Q: The target is dUTP diphosphatase, with this sequence: MTRGFKKLDENATIPERATEHSAGYDISASETVTIQPDEIKMVSTGLAVQLGDDEVLKLYDRSSNPVKRGIALINSVGIIDSDYYPQEFKGLFMNISKEPVTISKGQRIMQGVFVKYLTTDDDNANGKRTGGFGSTGEL

The starting binder is an antibody Fv: VH: QVQLVQSGAEVKKPGASVKVSCKAFGYIFTDAFMHWVRQAPGQGLEWVGWIMPSRGFTNYAQKFQGRVTMTRDTSISTAYMELSRLRSDDTAVYYCARNLGNFWPFGIWGQGTMVTVSS VL: DIQMTQSPSSVSASVGDRVTIACRASESISNNLNWYQQRPGKAPQLLIYAATRLQSGVPSRFSGSGSGTDFTLTINSLQPEDFATYYCQQDYDFPFTFGGGTKLEIK

Predicted structure:
């Protein structure tokens, strides 16, 4: 079982941790994008992620984004399940300032944390998931 | 089962407005974005925009900016699209569609609502 | 806006044939390319997402390939139910845009 980031294009940056004791992987933009005031834009990473069956990648905003850059990750919990692969994961950002904000290719835009998760003892989610949370057979 | 059920066909005069509804079943309504896509008779597909039901944020194609308003009522799991100042070239089937959780492909579609604009 | 150009606009084929449909984006869209099938009088249905990944329940005779600007949908060994209109769609950037469609007709 391989856990890791896969580059989907040449402009992607393989994420690294800042220190050997950090949990977060710094995830960078793969293209330059300008976000106008109040605009919501997707920001590409050029990355997919492979995970084990009991693993998830959680995506978090960087604290400097709202304070220093005037942008916010509005897709508040980027939960990337193992069956998301090979889809590129992206950040959905809003410009919360009054000026245009440019995110440059290579600029760090969010953090990813790998997490192992547990299921309930009476779990019965053995079927293949085909859509969002709870998409079939739940009523 | 997961499904989207839309309101019935509408016939409108130029200059009027139409409001189409899309009721969601079988999933947590706030877990996915709701998109609207239209198709003029004999033509291809055209994206109108999306609404994020949990927070009410919207994003509209520029062509529709200023004429379209997307809303939702989370208490009844229903999304709405209102298109104003109707023209004959707004005659189309309007679909609601749900994306696949955290990514954009449209995995579930409503049955479509025909809106006819004629004088 | 990212323009999606689909070719051919129509194709006639027989059951059992192999058909390819091309889709070109006006700028790179990475792997953010989806394919939909639409039967007459019905809503579209997702076939392929992320350029190559089959949606649940889609037969393995469908495959997608490509990245960047050039993409292909391939249907191996056509079945009667495959005669429909096919659309590519990019979800790389807003507004999302569709190709003009390819009508697959029985020969």
């Amino acid at each position: 079982m391989t856990r890791g980031f896969k580059k989907l294009d040449e402009n992607a940056t393989i994420p690294e941790r800042a220190t050997e004791h950090s949990a977060g992987y710094d995830i960078s933009a793969s293209e330059t994008v300008t976000i106008q005031p109040d605009e919501i834009k997707m920001v590409s990473t050029g990355l997919a992620v492979q995970l084990g069956d009991d693993e998830v990648l959680k995506l978090y905003d960087r604290s400097s984004n709202p304070v220093k850059r005037g942008i916010a990750l509005i897709n508040s919990v980027g939960i990337i399940d193992s069956d998301y692969y090979p889809q590129e994961f992206k950040g959905l950002f809003m410009n919360i300032s009054k000026e245009p904000v440019t995110i440059s290719k290579g600029q760090r835009i969010m953090q990813g944390v790998f997490v192992k998760y547990l299921t309930t003892d009476d779990d019965n989610a053995n079927g293949k998931r085909t859509g969002g949370f709870g998409s079939t057979g739940e009523l | 089962q997961v499904q989207l059920v839309q309101s019935g066909a509408e016939v409108k005069k130029p200059g009027a407005s139409v409001k189409v509804s899309c009721k969601a079943f079988g999933y947590i309504f706030t877990d996915a974005f709701m998109h609207w896509v239209r198709q003029a008779p004999g033509q291809g597909l055209e994206w109108v925009g999306w609404i994020m039901p949990s927070r009410g944020f919207t994003n509209y194609a520029q062509k529709f900016q200023g004429r379209v308003t997307m809303t939702r009522d989370t208490s009844i799991s229903t999304a709405y699209m209102e298109l104003s100042r109707l023209r004959s070239d707004d005659t189309a089937v309007y679909y609601c569609a749900r994306n696949l959780g955290n990514f954009w492909p449209f995995g579930i579609w409503g049955q479509g609502t025909m809106v006819t604009v004629s004088s | 806006d990212i323009q999606m150009t689909q070719s051919p606009s129509s194709v006639s084929a027989s059951v059992g044939d192999r058909v390819t449909i091309a889709c070109r984006a006006s700028e790179s869209i990475s792997n953010n390319l989806n394919w939909y099938q639409q039967r007459p009088g019905k809503a579209p249905q997702l076939l392929i997402y992320a350029a190559t990944r089959l949606q649940s329940g889609v037969p393995s005779r469908f495959s997608g390939s490509g990245s960047g600007t050039d993409f292909t949908l391939t249907i191996n060994s056509l079945q009667p139910e495959d005669f429909a209109t096919y659309y590519c769609q990019q979800d790389y950037d807003f507004p999302f845009t569709f190709g003009g469609g390819t009508k697959l007709e029985i020969k």

Where do the two meet?

A: The heavy chain covers a hydrophobic patch formed by the target's Ile40, Met42, Leu92 and Met94, on strands, and Ile74, in a loop. The light chain shares part of this patch, and both chains reach the more polar stretch running from Asp83 to Lys90. All structures and binding effects here are computed predictions, not experimental measurements.

Binder residues carry H: for the heavy chain or L: for the light chain, and residues without a prefix belong to the target. Numbering is sequential along each chain. Each candidate makes one substitution in the baseline, the best design so far.

Q: What does H:Phe33Leu do in CDR-H1?

A: It is predicted to bind far worse, so the starting design remains the baseline. H:Phe33 rests against the target's Leu92. Leucine is also hydrophobic, but it is smaller and lacks a flat ring, so it may cover that surface poorly. The candidate cannot be placed reliably on the target, which leaves its contacts unknown.

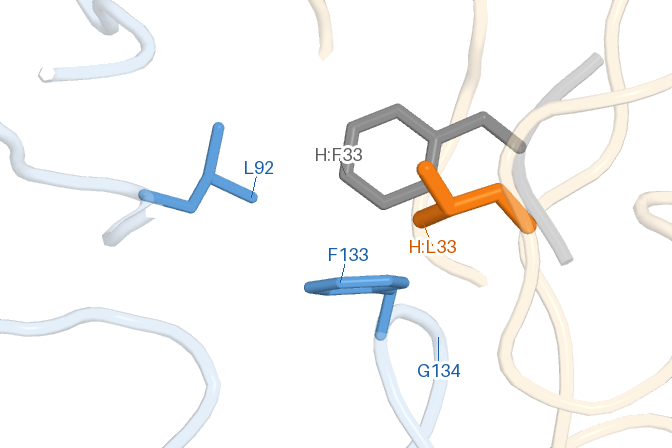
H:Phe33Leu is shown with target Leu92, Phe133 and Gly134, with the old side chain gray, the new one orange and the target's residues blue. Each close-up shows one of several predicted models, with close polar atoms joined by dashes; the text goes by what most predictions agree on, which may be fewer bonds.

Q: And L:Phe94Ser, in CDR-L3?

A: This candidate comes out far behind in the prediction and is dropped. L:Phe94 lies against Met42 and Leu92 in the hydrophobic patch. No trustworthy binding arrangement emerges with serine, but a small polar side chain presumably cannot replace the ring's broad nonpolar contact.

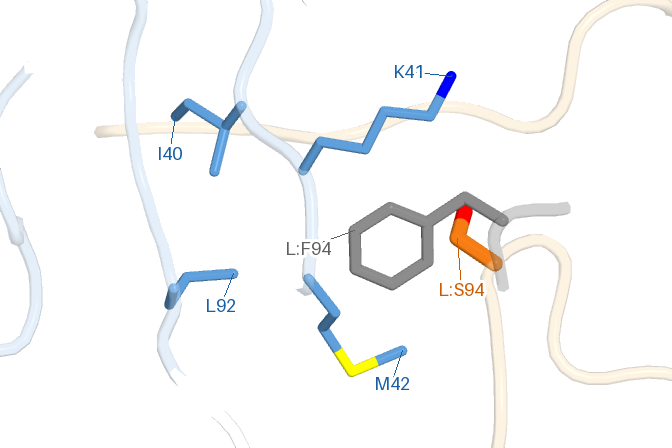
L:Phe94Ser is shown with target Ile40, Lys41, Met42 and Leu92.

Q: How does H:Ile28Leu fare in CDR-H1?

A: Predicted binding is about the same, and H:Ile28 stays. Isoleucine only grazes the target's Phe133, and leucine makes no lasting contact. Rearranging a hydrophobic side chain at the edge of the interface seems to matter little.

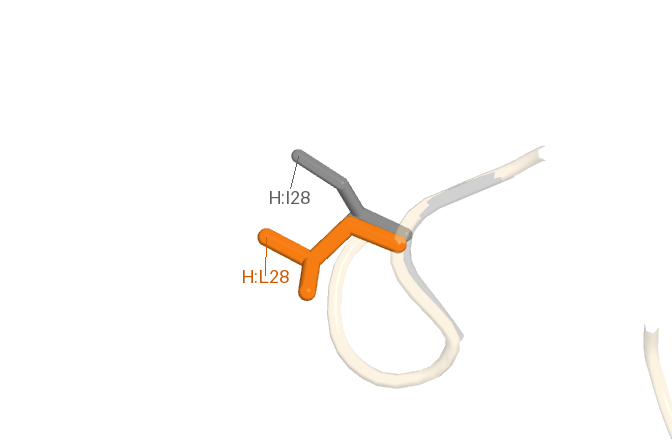
H:Ile28Leu is shown with the old binder laid onto the new pose.

Q: What about H:Trp50Leu, in CDR-H2?

A: It comes out level in the prediction, so the baseline keeps tryptophan. Both side chains lie against Ile40, although the binder sits differently with leucine. This suggests that a smaller hydrophobic group can serve here, with the caution that the two arrangements are not equivalent.

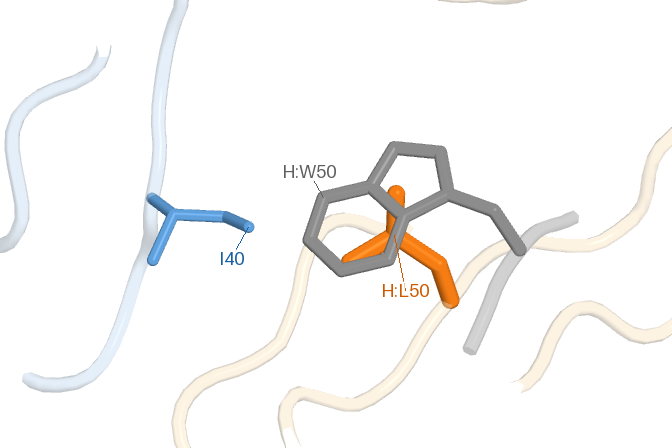
H:Trp50Leu appears beside target Ile40.

Q: What happens with H:Phe57Leu in the same loop?

A: By the model, it is about as likely to bind, and the baseline stands. H:Phe57 touches Ile40, Ile74 and Met94, while leucine keeps Ile74 and Met94 but loses Ile40. The remaining nonpolar contact is apparently enough.

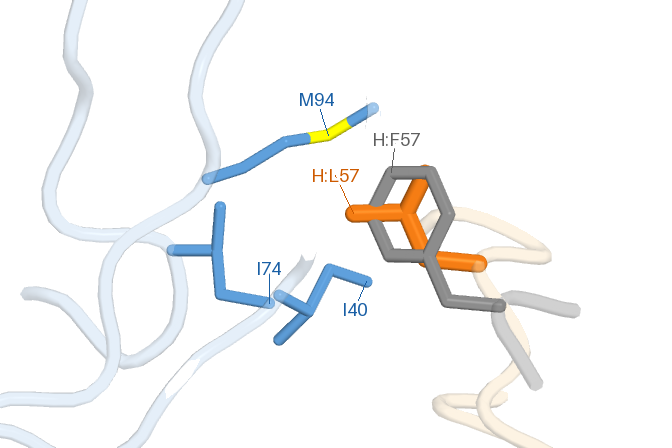
H:Phe57Leu is drawn with target Ile40, Ile74 and Met94.

Q: What does H:Asn102Ser do in CDR-H3?

A: It is predicted to strengthen binding, and this candidate becomes the baseline. H:Asn102 hydrogen-bonds to the backbone of Ile79, and its own backbone bonds to Tyr84. Serine only brushes Ile79 and Asp81, and the binder shifts. These contacts do not explain the gain, though a smaller side chain might let the loop settle more comfortably.

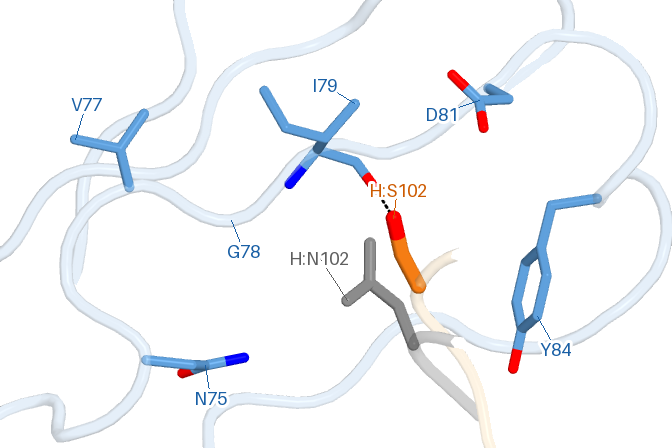
H:Asn102Ser is shown among target residues including Ile79, Asp81 and Tyr84.

Q: How does L:Tyr92His, in CDR-L3, compare?

A: The prediction is essentially unchanged, so tyrosine stays. L:Tyr92 leans on Lys90 and hydrogen-bonds to it through its own backbone, whereas histidine bonds to Glu31 and Ser44. As the binder shifts, the H:Ser102 backbone bonds to Tyr84, H:Phe103 meets Gln87, and L:Asn32 bonds to Glu88. These new contacts bring no net advantage, perhaps because they only offset what is lost.

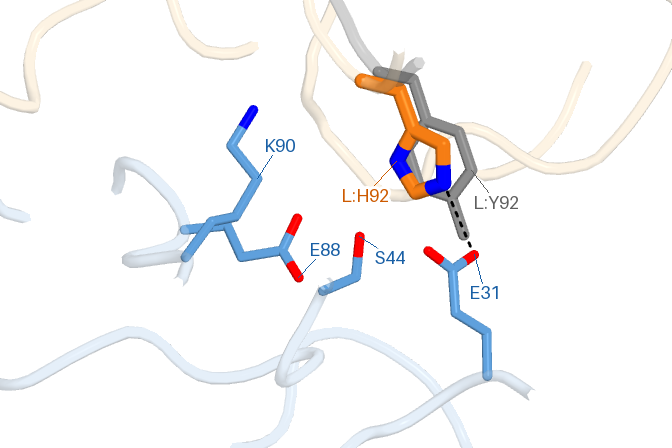
L:Tyr92His is shown with target Glu31, Ser44, Glu88 and Lys90.

Q: And H:Arg55Lys, in CDR-H2?

A: It is predicted to bind about as well and is not carried forward. The binder shifts, but either residue merely skims Ile74. Both are long and positively charged, and neither appears to have much of a role at the interface.

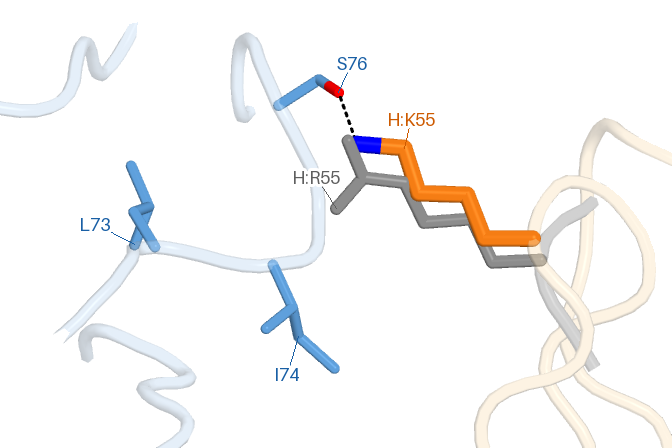
H:Arg55Lys appears with target Leu73, Ile74 and Ser76.

Q: What comes of L:Ser30Arg in CDR-L1?

A: This candidate comes out ahead in the prediction and becomes the baseline, with H:Ser102 retained. Serine scarcely reaches Leu8. With a shift of the binder, arginine lies along Leu8 and Glu88 and forms salt bridges with Asp9 and Glu88. Its length and positive charge plausibly suit these acidic loop residues, while its carbon stem supplies nonpolar contact.

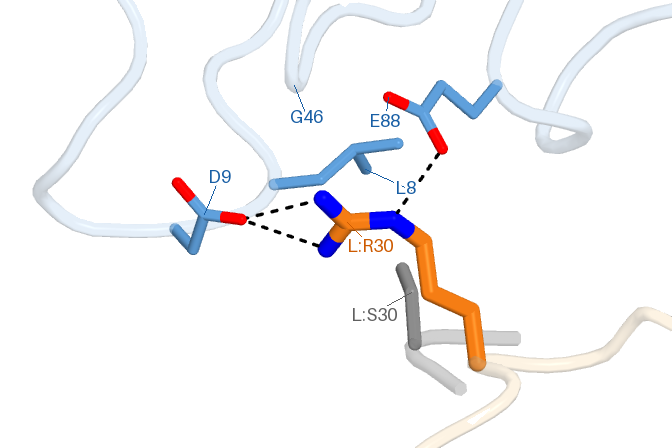
L:Ser30Arg is shown with target Leu8, Asp9, Gly46 and Glu88.

Q: What about L:Arg30Asn at that same position?

A: It is predicted to weaken binding, so arginine stays. Asparagine hydrogen-bonds to Asp9 and Glu88 and rests against Asp9, but the salt bridges and the Leu8 contact disappear. Hydrogen bonds also form from L:Asn31 to the Pro86 backbone, from L:Asn32 to Glu88 and from L:Tyr92 to Glu31. Neutral hydrogen bonds seem unable to make up for arginine's charge and reach.

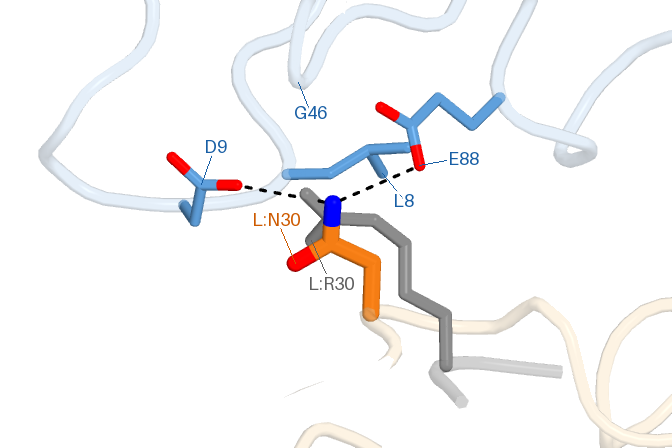
L:Arg30Asn is drawn with target Leu8, Asp9, Gly46 and Glu88.

Q: How does H:Asn59Trp fare in CDR-H2?

A: It roughly ties with the baseline in the prediction and is not kept. Both residues hydrogen-bond to the backbone of Ile40, and tryptophan also presses against that residue. However, the binder shifts and L:Phe96 loses its contact with Met42, so one hydrophobic contact may simply be traded for another.

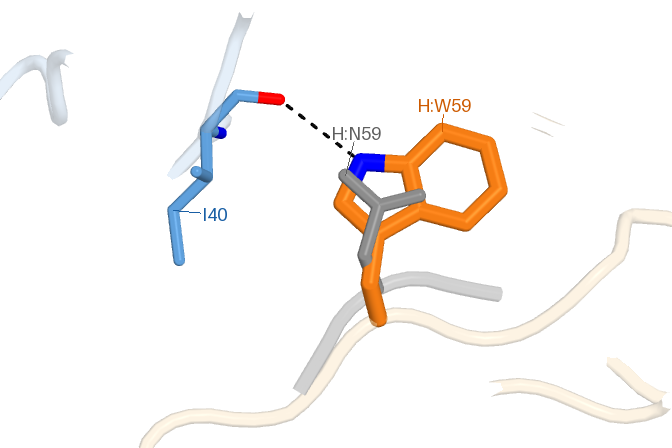
H:Asn59Trp appears beside target Ile40.

Q: What does L:Asn31Ile do in CDR-L1?

A: By the model, this candidate is more likely to bind, and it becomes the baseline. L:Asn31 hydrogen-bonds to the Pro86 backbone in the starting design, but by this stage it only grazes Pro86 and Gln87. Isoleucine sits against both. A branched hydrocarbon probably suits the proline ring and the carbon portion of glutamine better than a loosely engaged amide does.

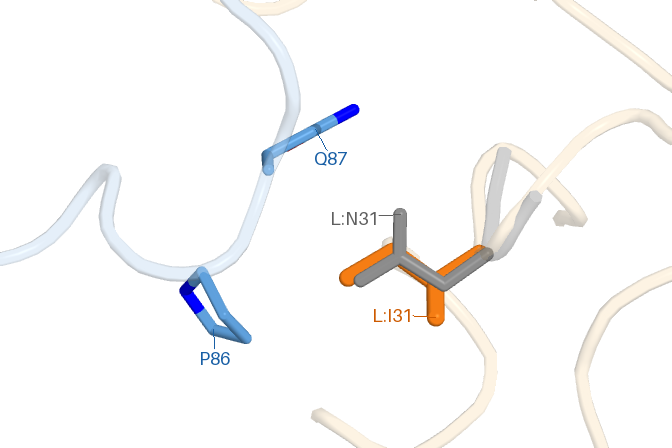
L:Asn31Ile is shown with target Pro86 and Gln87.

Q: And L:Arg30Ala, next door?

A: It is predicted to bind worse, and the baseline keeps arginine. Alanine has no stable contact with the target, giving up both the salt bridges to Asp9 and Glu88 and the packing against Leu8 and Glu88. The binder also shifts, and H:Phe103 loses a contact with Arg129 that the baseline has. Together with serine and asparagine, alanine points to a preference for a long, positive side chain, though charge and length are not tested separately.

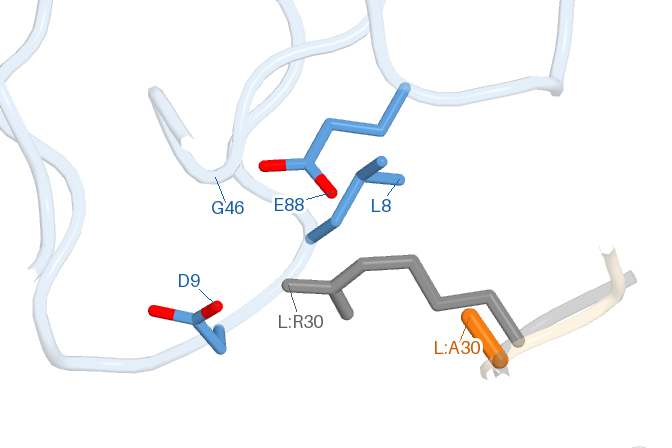
L:Arg30Ala is shown with target Leu8, Asp9, Gly46 and Glu88.

Q: What happens with L:Arg53Asn in CDR-L2?

A: Predicted binding hardly changes, and the baseline stands. L:Arg53 hydrogen-bonds to the backbones of Asp83 and Tyr85, while the shorter asparagine holds no consistent contact. The binder shifts, and H:Phe103 again parts from Arg129. The contacts do not explain why these losses are tolerated.

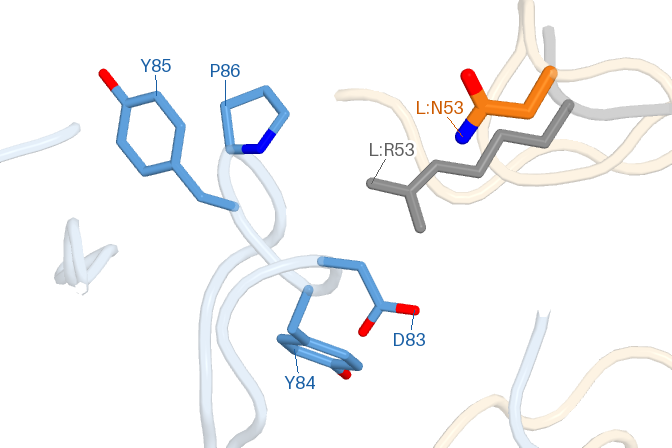
L:Arg53Asn is drawn with target Asp83, Tyr84, Tyr85 and Pro86.

Q: How does H:Phe33Tyr compare in CDR-H1?

A: It comes out about even in the prediction, so phenylalanine stays. Tyrosine rests on Leu92 as phenylalanine does, and its hydroxyl brings no evident benefit. Given the large predicted loss with leucine, the aromatic ring is probably what this position needs.

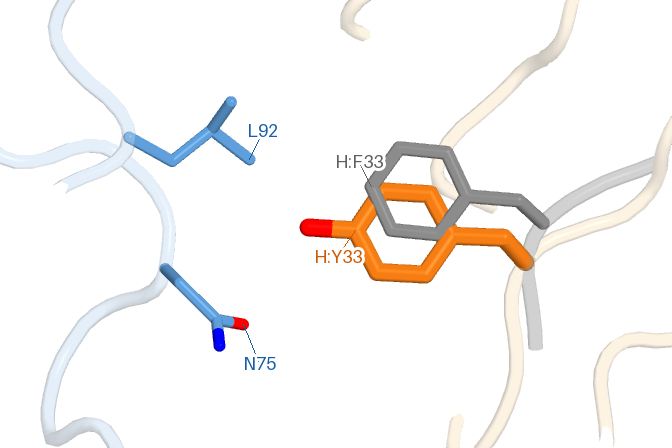
H:Phe33Tyr appears with target Asn75 and Leu92.

Q: What about L:Asp91Tyr, in CDR-L3?

A: The model makes it less likely to bind, and it is dropped. L:Asp91 lightly touches Met42 and Gln87. Tyrosine gains a hydrogen bond to Gln87, but H:Phe103 loses its contact with Arg129. That loss also occurs with L:Arg53Asn at no clear cost, so it is unlikely to be the whole reason. The ring's bulk or the removal of a negative charge may contribute.

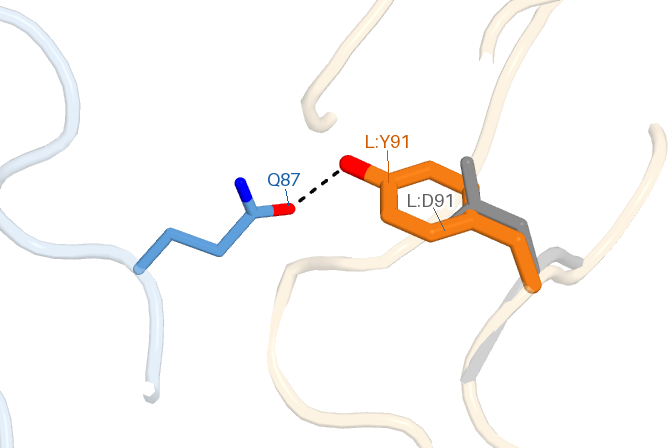
L:Asp91Tyr is shown beside target Gln87.

Q: Which design ranks best overall?

A: The one combining H:Asn102Ser, L:Ser30Arg and L:Asn31Ile: VH: QVQLVQSGAEVKKPGASVKVSCKAFGYIFTDAFMHWVRQAPGQGLEWVGWIMPSRGFTNYAQKFQGRVTMTRDTSISTAYMELSRLRSDDTAVYYCARNLGSFWPFGIWGQGTMVTVSS VL: DIQMTQSPSSVSASVGDRVTIACRASESIRINLNWYQQRPGKAPQLLIYAATRLQSGVPSRFSGSGSGTDFTLTINSLQPEDFATYYCQQDYDFPFTFGGGTKLEIK

It is predicted to bind far better than the starting design, and its interface is modelled with confidence. In this complex, H:Ser102 hydrogen-bonds to Arg129, while H:Phe103 lies against Tyr84, Gln87 and Arg129.

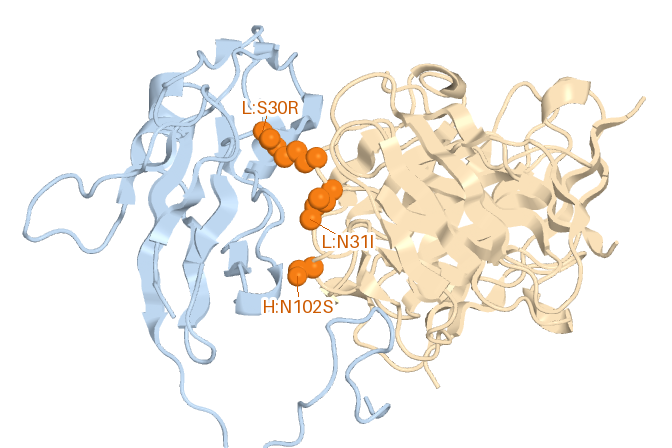
The whole final complex is shown with the target pale blue, the binder pale orange and the side chains that differ from the start as orange spheres.

Q: What does this target want from a binder?

A: The predictions favor aromatic cover for the hydrophobic strands: phenylalanine or tyrosine at H:33 against Leu92, and phenylalanine at L:94 against Met42 and Leu92. H:Phe103 and H:Trp104, which meets Met42, add aromatic contacts, although their importance is untested. Around Ile40, Ile74 and Met94 the fit seems looser, since leucine is tolerated at either H:50 or H:57.

Toward the target's loops, the predictions favor a long, positive side chain at L:30 for Asp9 and Glu88, a branched hydrophobic one at L:31 for Pro86 and Gln87, and the smaller serine over asparagine at H:102.

They disfavor leucine at H:33, serine at L:94, short neutral residues at L:30 and tyrosine at L:91. Extra hydrogen bonds alone are a poor guide, because candidates that gain them can still come out level or behind in predicted binding.